The binder covers a surface of loops and short helical stretches on a redoxin domain-containing protein from Actinomycetes, where aromatic side chains lie among small and charged ones. All structures and binding effects described here are computational estimates that await experimental confirmation.

Target sequence: MLTTGETPRQVPLTEHTGRQVTLGGPAARPVLAVFVPFAFSPVCSDELSRLNTVLPELTAAADVVAVSCDPVASLRAWADHDGLGFPLLSDFWPHGAAAQTYGVFDPEQGHARRASVLLDTEGVIRWTTLSPAGKGRDPQLYLAAVGRLVGG

Starting minibinder sequence: MKLSEEDKEIIREMLREVKGASPFEAQRILNRYTIDLEAEGKTELQYELIFAHNEYLRENFPDI

Co-folded model of the target and the binder:
Amino acid sequence: MLTTGETPRQVPLTEHTGRQVTLGGPAARPVLAVFVPFAFSPVCSDELSRLNTVLPELTAAADVVAVSCDPVASLRAWADHDGLGFPLLSDFWPHGAAAQTYGVFDPEQGHARRASVLLDTEGVIRWTTLSPAGKGRDPQLYLAAVGRLVGG
Amino acid sequence: MKLSEEDKEIIREMLREVKGASPFEAQRILNRYTIDLEAEGKTELQYELIFAHNEYLRENFPDI
């Protein structure tokens, strides 16, 4: 997994809406990238629903995206079904390219690990977290990390 | 809205094919069943296939 102070390569991805976007590099705002194993899975669905409840506070200071190796159509269905209010980025093709770039791809399972990365406006990693299988990430950790970054 | 009997059989076919599959293999199977459905105007079937696949993941891989 990449660590604080590293600058990941820019990775082109497709948003669940079909829009072409780039993860990493210079940006107007910090970016919180939340890697998830699979769309609709029980732990991932709980995690992203909880993230959705704190989204107004997070997006006051940072852009929030989730990244998974699911096809665009699956991510669109997931966002619609669960009412997710942030972009979902498809890392399906080339499979796991973004997850591999960040060192969070699980080649045995074929999906991303539960890792989150906070990028500053220059695309530098300022904070990371990694949770084991079966354990969801607490969105209060995101609020604290974003608050520390923008507060100083 | 009701799916046709043909559409319901397509869903059963996919579920038979995913039986015993890893999450990665099941995702590839789902993609093969759904890749052209939006262009064919079959969005209802597309969503139902995705939801059936989701239920397979929930039942078989509760830690994901």

In the starting model, the binder's second helix lies across target Phe38, Pro71, Phe92 and His95, with binder Gln27 hydrogen bonding to target Asp70 and the Cys69 backbone. The third helix covers target Phe40, Pro42, Ala73 and Ala77, and the binder's tail meets target Ser41, Val43 and Arg114. All mutations are in the binder, and each variant is compared with its parent, the best design up to that point.

## Variant 1: R28F

The R28F change increases the binder's predicted affinity for the target. Arg28, in the second helix, has no stable target contact, whereas Phe28 rests against target Phe92 and His95. An aromatic ring probably suits these neighbors better than a flexible, charged chain, even though binder Gln27 loses contact with target Pro71 and Phe92. R28F is carried forward.

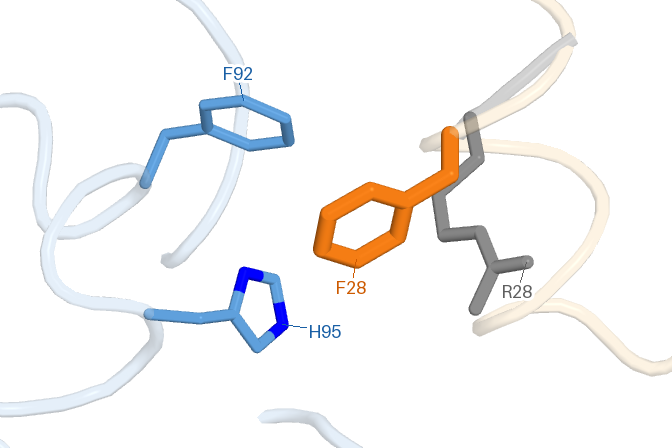
R28F beside target Phe92 and His95, with the old side chain in gray, the new one in orange and target residues in blue. Each close-up shows one of several predicted models, with close polar atoms joined by dashes; a bond that most other predictions lack is treated as absent in the text.

## Variant 2: Q27R

Q27R has little effect on predicted binding. In the second helix, Gln27's hydrogen bonds to target Cys69 and Asp70 give way to an Asp70 salt bridge and hydrogen bonds to the target backbone at Pro37 and Gly110. Binder Ile50, Asp63 and Ile64 lose contacts, which may offset the charge pairing. The parent stays.

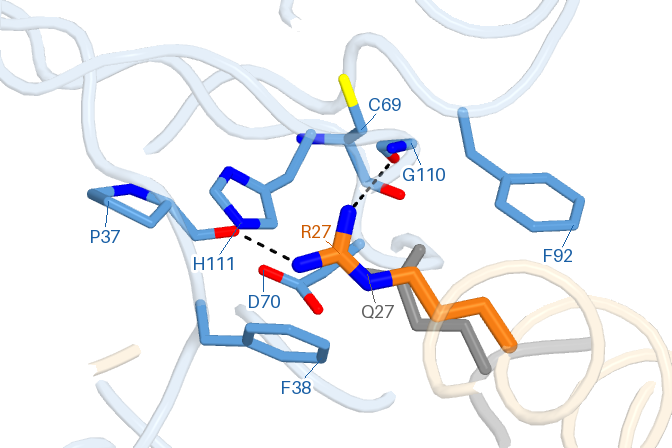
Q27R among target residues including Pro37, Phe38, Cys69, Asp70 and Gly110.

## Variant 3: I50W

Predicted binding drops sharply with I50W. Ile50, in the third helix, fits against target Ala73, Ser74 and Ala77, and with tryptophan the binder cannot be placed reliably. These small helical residues probably leave too close a fit for a bulky indole ring. The mutation is discarded.

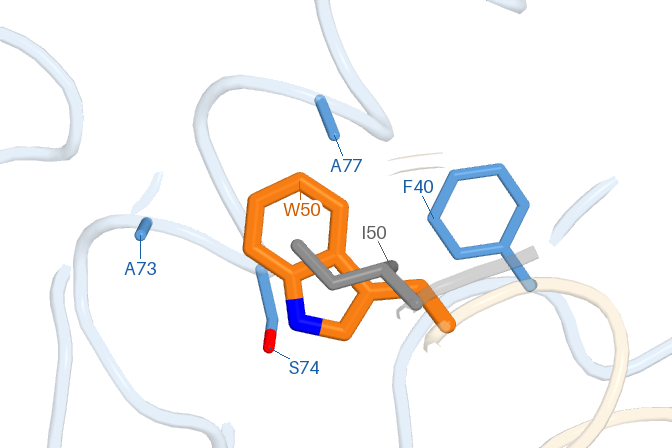
I50W with target Phe40, Ala73, Ser74 and Ala77.

## Variant 4: N31L and I64S

The N31L and I64S mutant shows diminished binding in the model. In the parent, second-helix Asn31 touches target Phe92, while terminal Ile64 contacts target Phe38 and Ser41 and hydrogen bonds through its backbone to Ser41 and Val43. The variant has no dependable pose. Serine removes a hydrophobic group that may secure the tail, but the two effects cannot be separated. Neither mutation is kept.

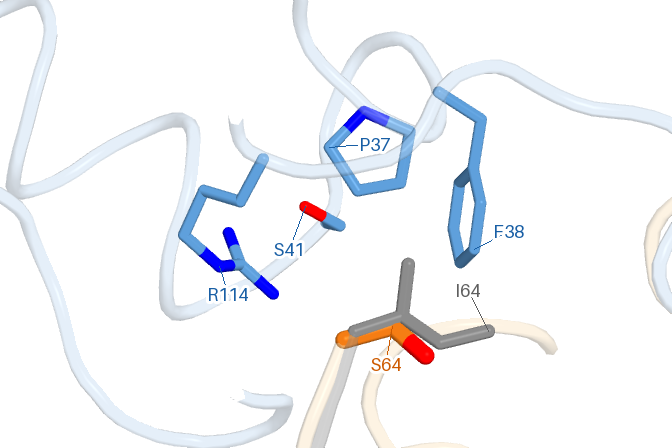
I64S with target Pro37, Phe38, Ser41 and Arg114.

## Variant 5: D63G

For the D63G variant, we expect binding on par with the parent's. Asp63, in the tail, hydrogen bonds to target Arg114 and Gly134 through its backbone. Glycine keeps the Gly134 bond and loses the other, suggesting that neither the acidic side chain nor that Arg114 bond is essential. The parent is retained.

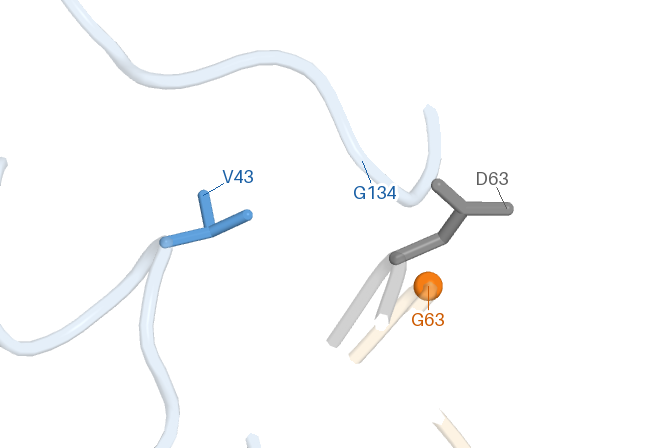
D63G near target Val43 and Gly134.

## Variant 6: F28Y and L57V

Together, F28Y and L57V decrease predicted affinity. Tyr28 keeps the contact with target Phe92 but loses His95. In the third helix, Leu57 reaches target Phe38, which the shorter valine no longer does. Either loss could outweigh a new contact between binder Asn31 and target Pro71. Both mutations are dropped.

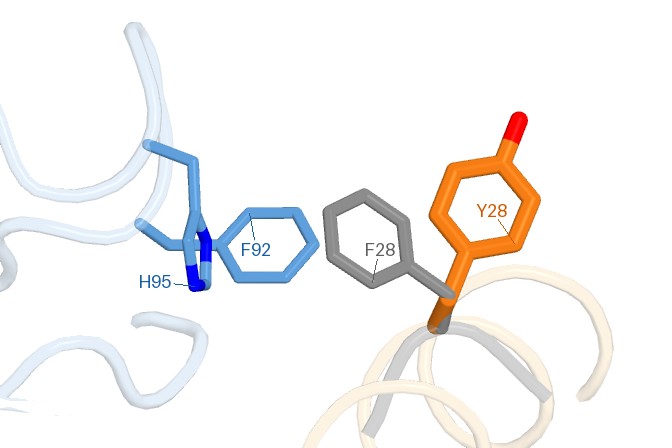
F28Y beside target Phe92 and His95.

## Variant 7: N31L and R58F

N31L with R58F weakens modelled binding. Leu31 adds target Pro71 to the Phe92 contact, and third-helix Phe58 spreads over target Phe38, Phe40, Ser41 and Pro42, where arginine touches only Pro42. Binder Gln46 also gains a hydrogen bond to target Arg76.

However, binder Gln27 and Asp63 lose their bonds to target Cys69 and Arg114, and the Ile64 side chain leaves target Ser41. The added hydrophobic contact may disturb the fit elsewhere, although neither mutation can be singled out. The parent stands.

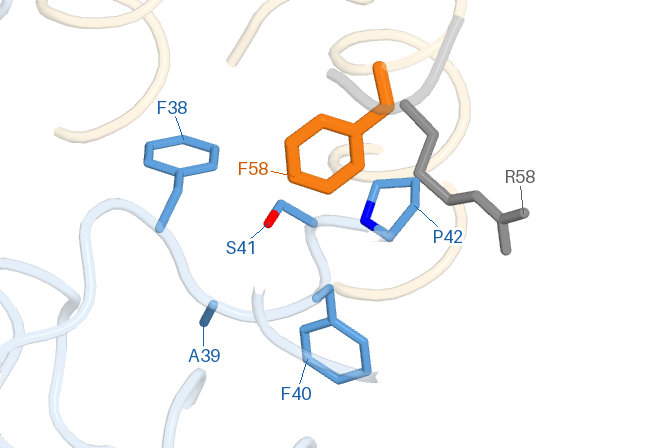
R58F with target Phe38, Ala39, Phe40, Ser41 and Pro42.

## Variant 8: I50M and I64L

Given I50M and I64L, computed binding falls. The parent's isoleucines lie against the target's Ala73 to Ala77 stretch and against Phe38 and Ser41, respectively, but the variant's placement is too uncertain to assign contacts. Both replacements are hydrophobic, so shape may matter at one or both sites. The pair is not adopted.

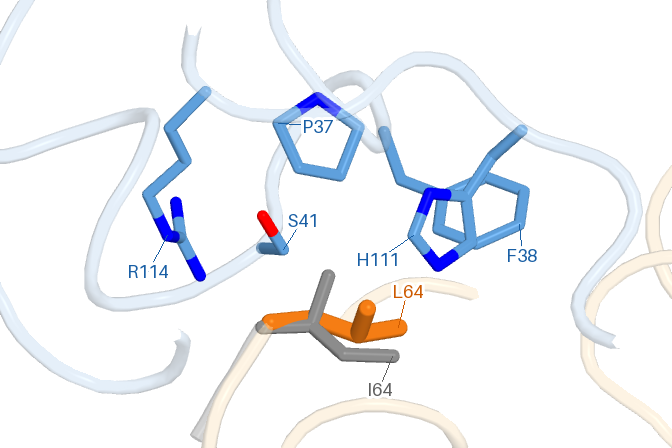
I64L with target Pro37, Phe38, Ser41, His111 and Arg114.

## Variant 9: Q27V and I64L

In the Q27V and I64L mutant, predicted binding is roughly preserved. Val27 gives up glutamine's hydrogen bonds and its contact with target Phe38, touching Pro71 instead. Leu64 keeps target Phe38 and the backbone bonds, and adds contact with target His111 and a backbone bond to Arg114.

Gains at the tail may balance losses at position 27. Leucine's acceptability here also makes I50M the likelier cause of the preceding result. The parent is unchanged.

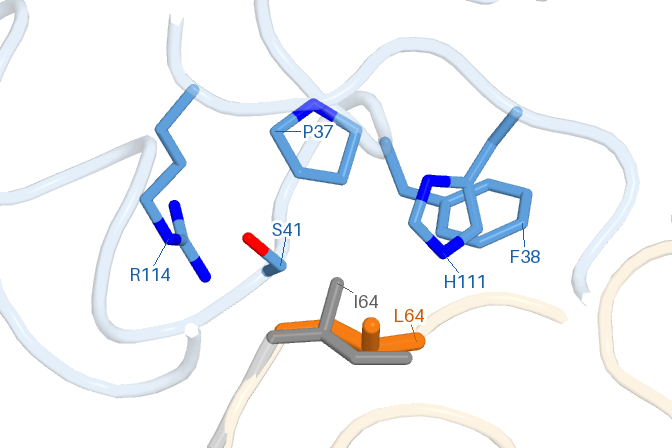
I64L among target Pro37, Phe38, Ser41, His111 and Arg114.

## Variant 10: Q27A

We expect the Q27A variant to bind more weakly than the parent. Alanine cannot form Gln27's hydrogen bonds to target Cys69 and Asp70 and offers little surface to target Phe38. No reliable pose emerges, so it is unclear which loss matters. Gln27 is retained.

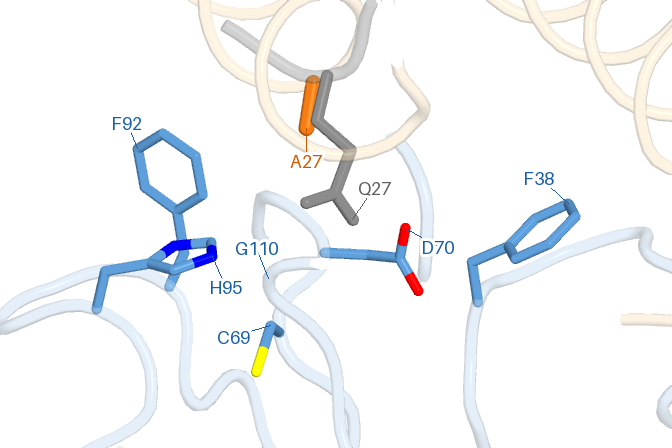
Q27A with target residues including Phe38, Cys69, Asp70 and Phe92.

## Variant 11: F24V

The F24V change raises predicted affinity. Phe24, in the second helix, contacts target His95 and Gly110, while valine keeps only Gly110. Binder Gln27 regains target Pro71 and Phe92, and binder Asn31 regains Pro71. The smaller side chain may let the helix settle more closely onto the target. This variant becomes the parent.

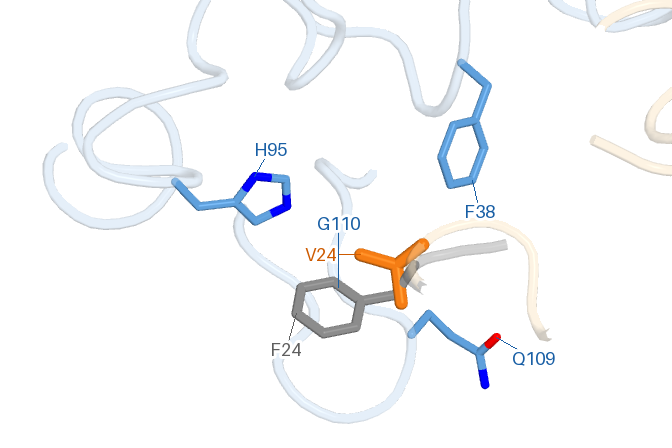
F24V with target Phe38, His95, Gln109 and Gly110.

## Variant 12: Q27H

Q27H weakens predicted binding. Histidine still touches target Phe38 and hydrogen bonds to Asp70, but loses Pro71, Phe92 and the Cys69 backbone bond. The rigid ring seems to fit less well than glutamine, and a new contact between binder Val24 and target His95 does not compensate. The mutation is set aside.

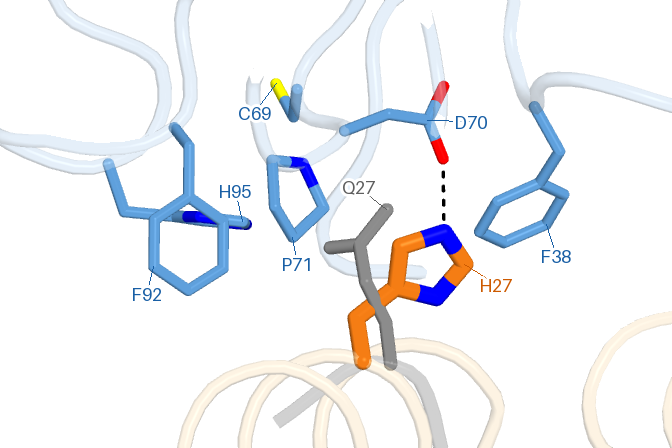
Q27H with target Phe38, Cys69, Asp70, Pro71, Phe92 and His95.

## Variant 13: F61Q

Modelled binding declines with F61Q. Phe61, in the tail, only grazes target Pro42, and glutamine only brushes target Phe38, Gln109 and His111, so direct contacts explain little.

Elsewhere, binder Pro23 and Gln27 leave target Phe38, and Gln27 loses its Cys69 bond, while binder Phe28 and Gln46 gain target Trp93 and Arg76, respectively. Phe61 may help hold the binder's shape or orientation, and it is kept.

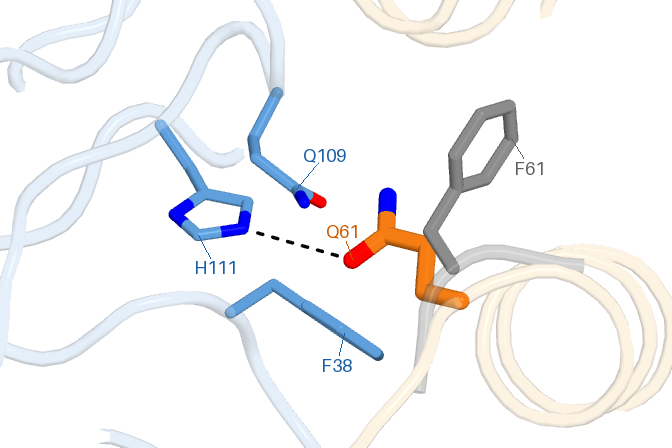
F61Q with target Phe38, Gln109 and His111, the old binder laid onto the new pose.

## Variant 14: F51L and N54A

The F51L and N54A mutant shows greatly enhanced binding in the model. Both third-helix positions contact target Phe40 before and after, and Leu51 gives up phenylalanine's contact with target His81.

No new contact explains the gain. Smaller nonpolar side chains may accommodate the Phe40 ring better, and alanine both favors a helix and avoids burying a polar amide. The individual contributions are unresolved, and both mutations are carried forward.

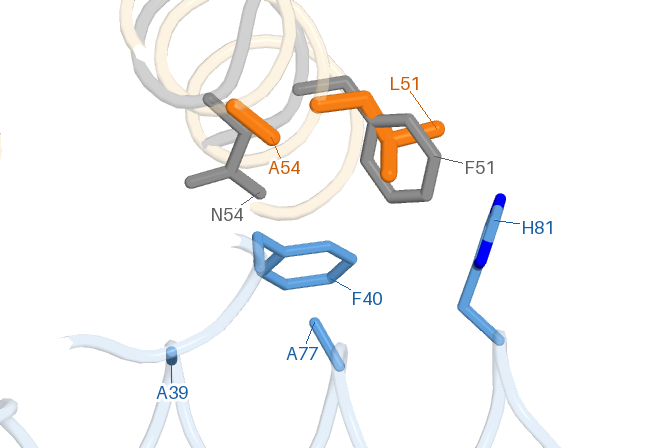
F51L and N54A with target Ala39, Phe40, Ala77 and His81.

## Variant 15: L30K

For L30K, we expect much weaker binding than the parent's. Leu30, in the second helix, makes only marginal contact with target Ser74. Lysine forms a salt bridge with target Asp70 and a hydrogen bond to Ser74, but binder Val24 loses target Gly110, and Gln27 loses Phe92 and the Cys69 bond. The charge may be costly to bury, or may unsettle neighboring Gln27. Leu30 stays.

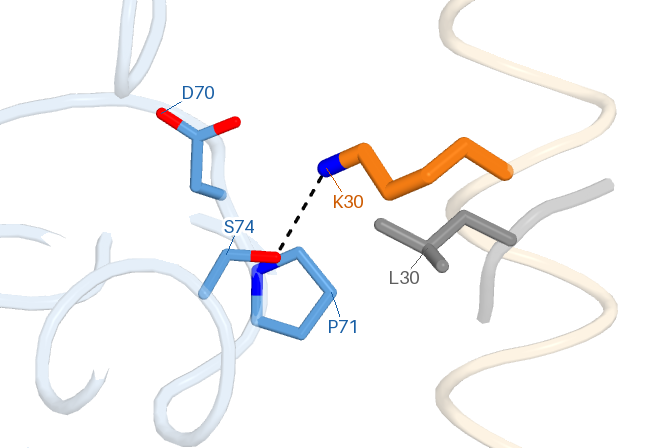
L30K with target Asp70, Pro71 and Ser74.

## Variant 16: Q27A

In the current parent, Q27A decreases predicted affinity, as it did earlier. This time a pose is obtained, in which alanine just skims target Phe38 and Phe92 and the bonds to Cys69 and Asp70 are gone. A methyl group appears too small to fill the site. The mutation is not kept.

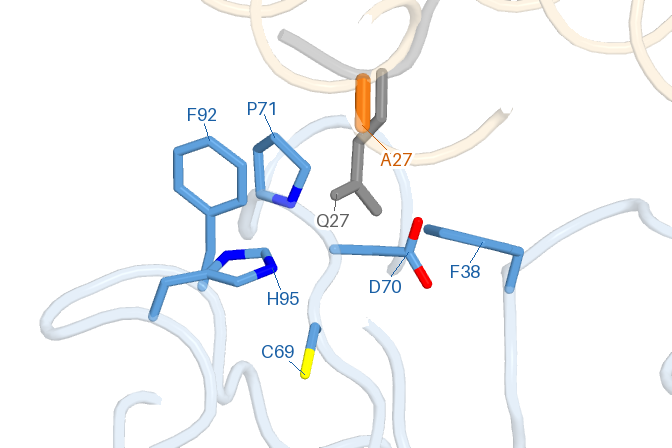
Q27A among target Phe38, Cys69, Asp70, Pro71, Phe92 and His95.

## Variant 17: Q27Y

Q27Y greatly weakens predicted binding. Tyrosine contacts target Asp70, Phe92, His95, Gly110 and His111 and hydrogen bonds to His111, but loses Phe38 and glutamine's bonds to Cys69 and Asp70.

Binder Pro23 and Val24 shift from target Phe38 and Gly110 to Gln109 and His95, binder Phe28 gains target Trp93, and binder Ile50 loses target Ala73. The large ring probably displaces the binder, and the parent is retained.

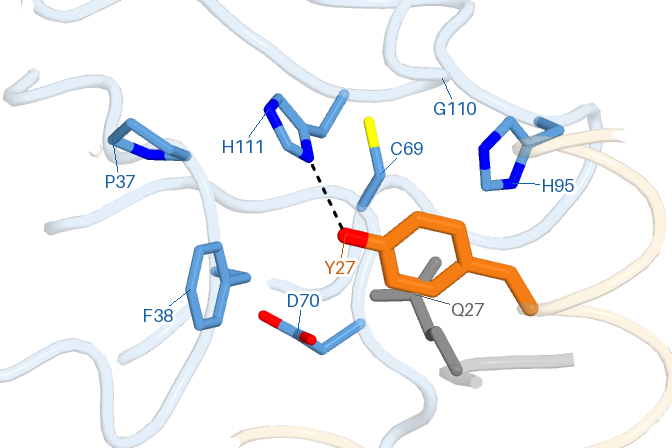
Q27Y with target residues including Phe38, Asp70, His95, Gly110 and His111.

## What the predictions favor

The best design is variant 14, which combines F24V, R28F, F51L and N54A. It has a confidently modelled interface and is predicted to bind far better than the starting design.

Final sequence: MKLSEEDKEIIREMLREVKGASPVEAQFILNRYTIDLEAEGKTELQYELILAHAEYLRENFPDI

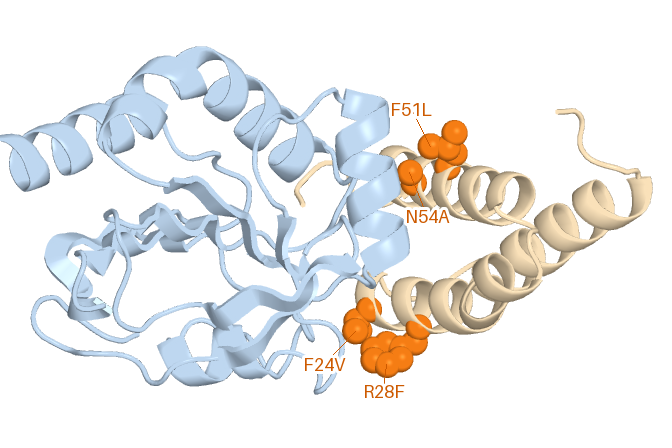
The final complex, with the target in pale blue, the binder in pale orange and side chains that differ from the start as orange spheres.

On the binder's second helix, the predictions favor phenylalanine at position 28 against target Phe92 and His95, a compact valine at 24 beside target Gly110, and leucine over lysine at 30. Position 27 suits glutamine, which bonds to target Cys69 and Asp70. Arginine is comparable there, as is valine when paired with I64L, whereas alanine and the histidine and tyrosine rings fare worse.

On the third helix, the predictions favor modest nonpolar side chains around target Phe40: isoleucine at 50, which also covers target Ala73, Ser74 and Ala77, and leucine at 51 together with alanine at 54. The tail appears to want phenylalanine at 61 and a branched hydrophobic residue at 64 against target Phe38, while position 63 tolerates glycine.

The changes to avoid are bulky rings at 27 and 50 and lysine at 30. More generally, added contacts bring no predicted benefit in these variants when they come at the cost of the existing fit.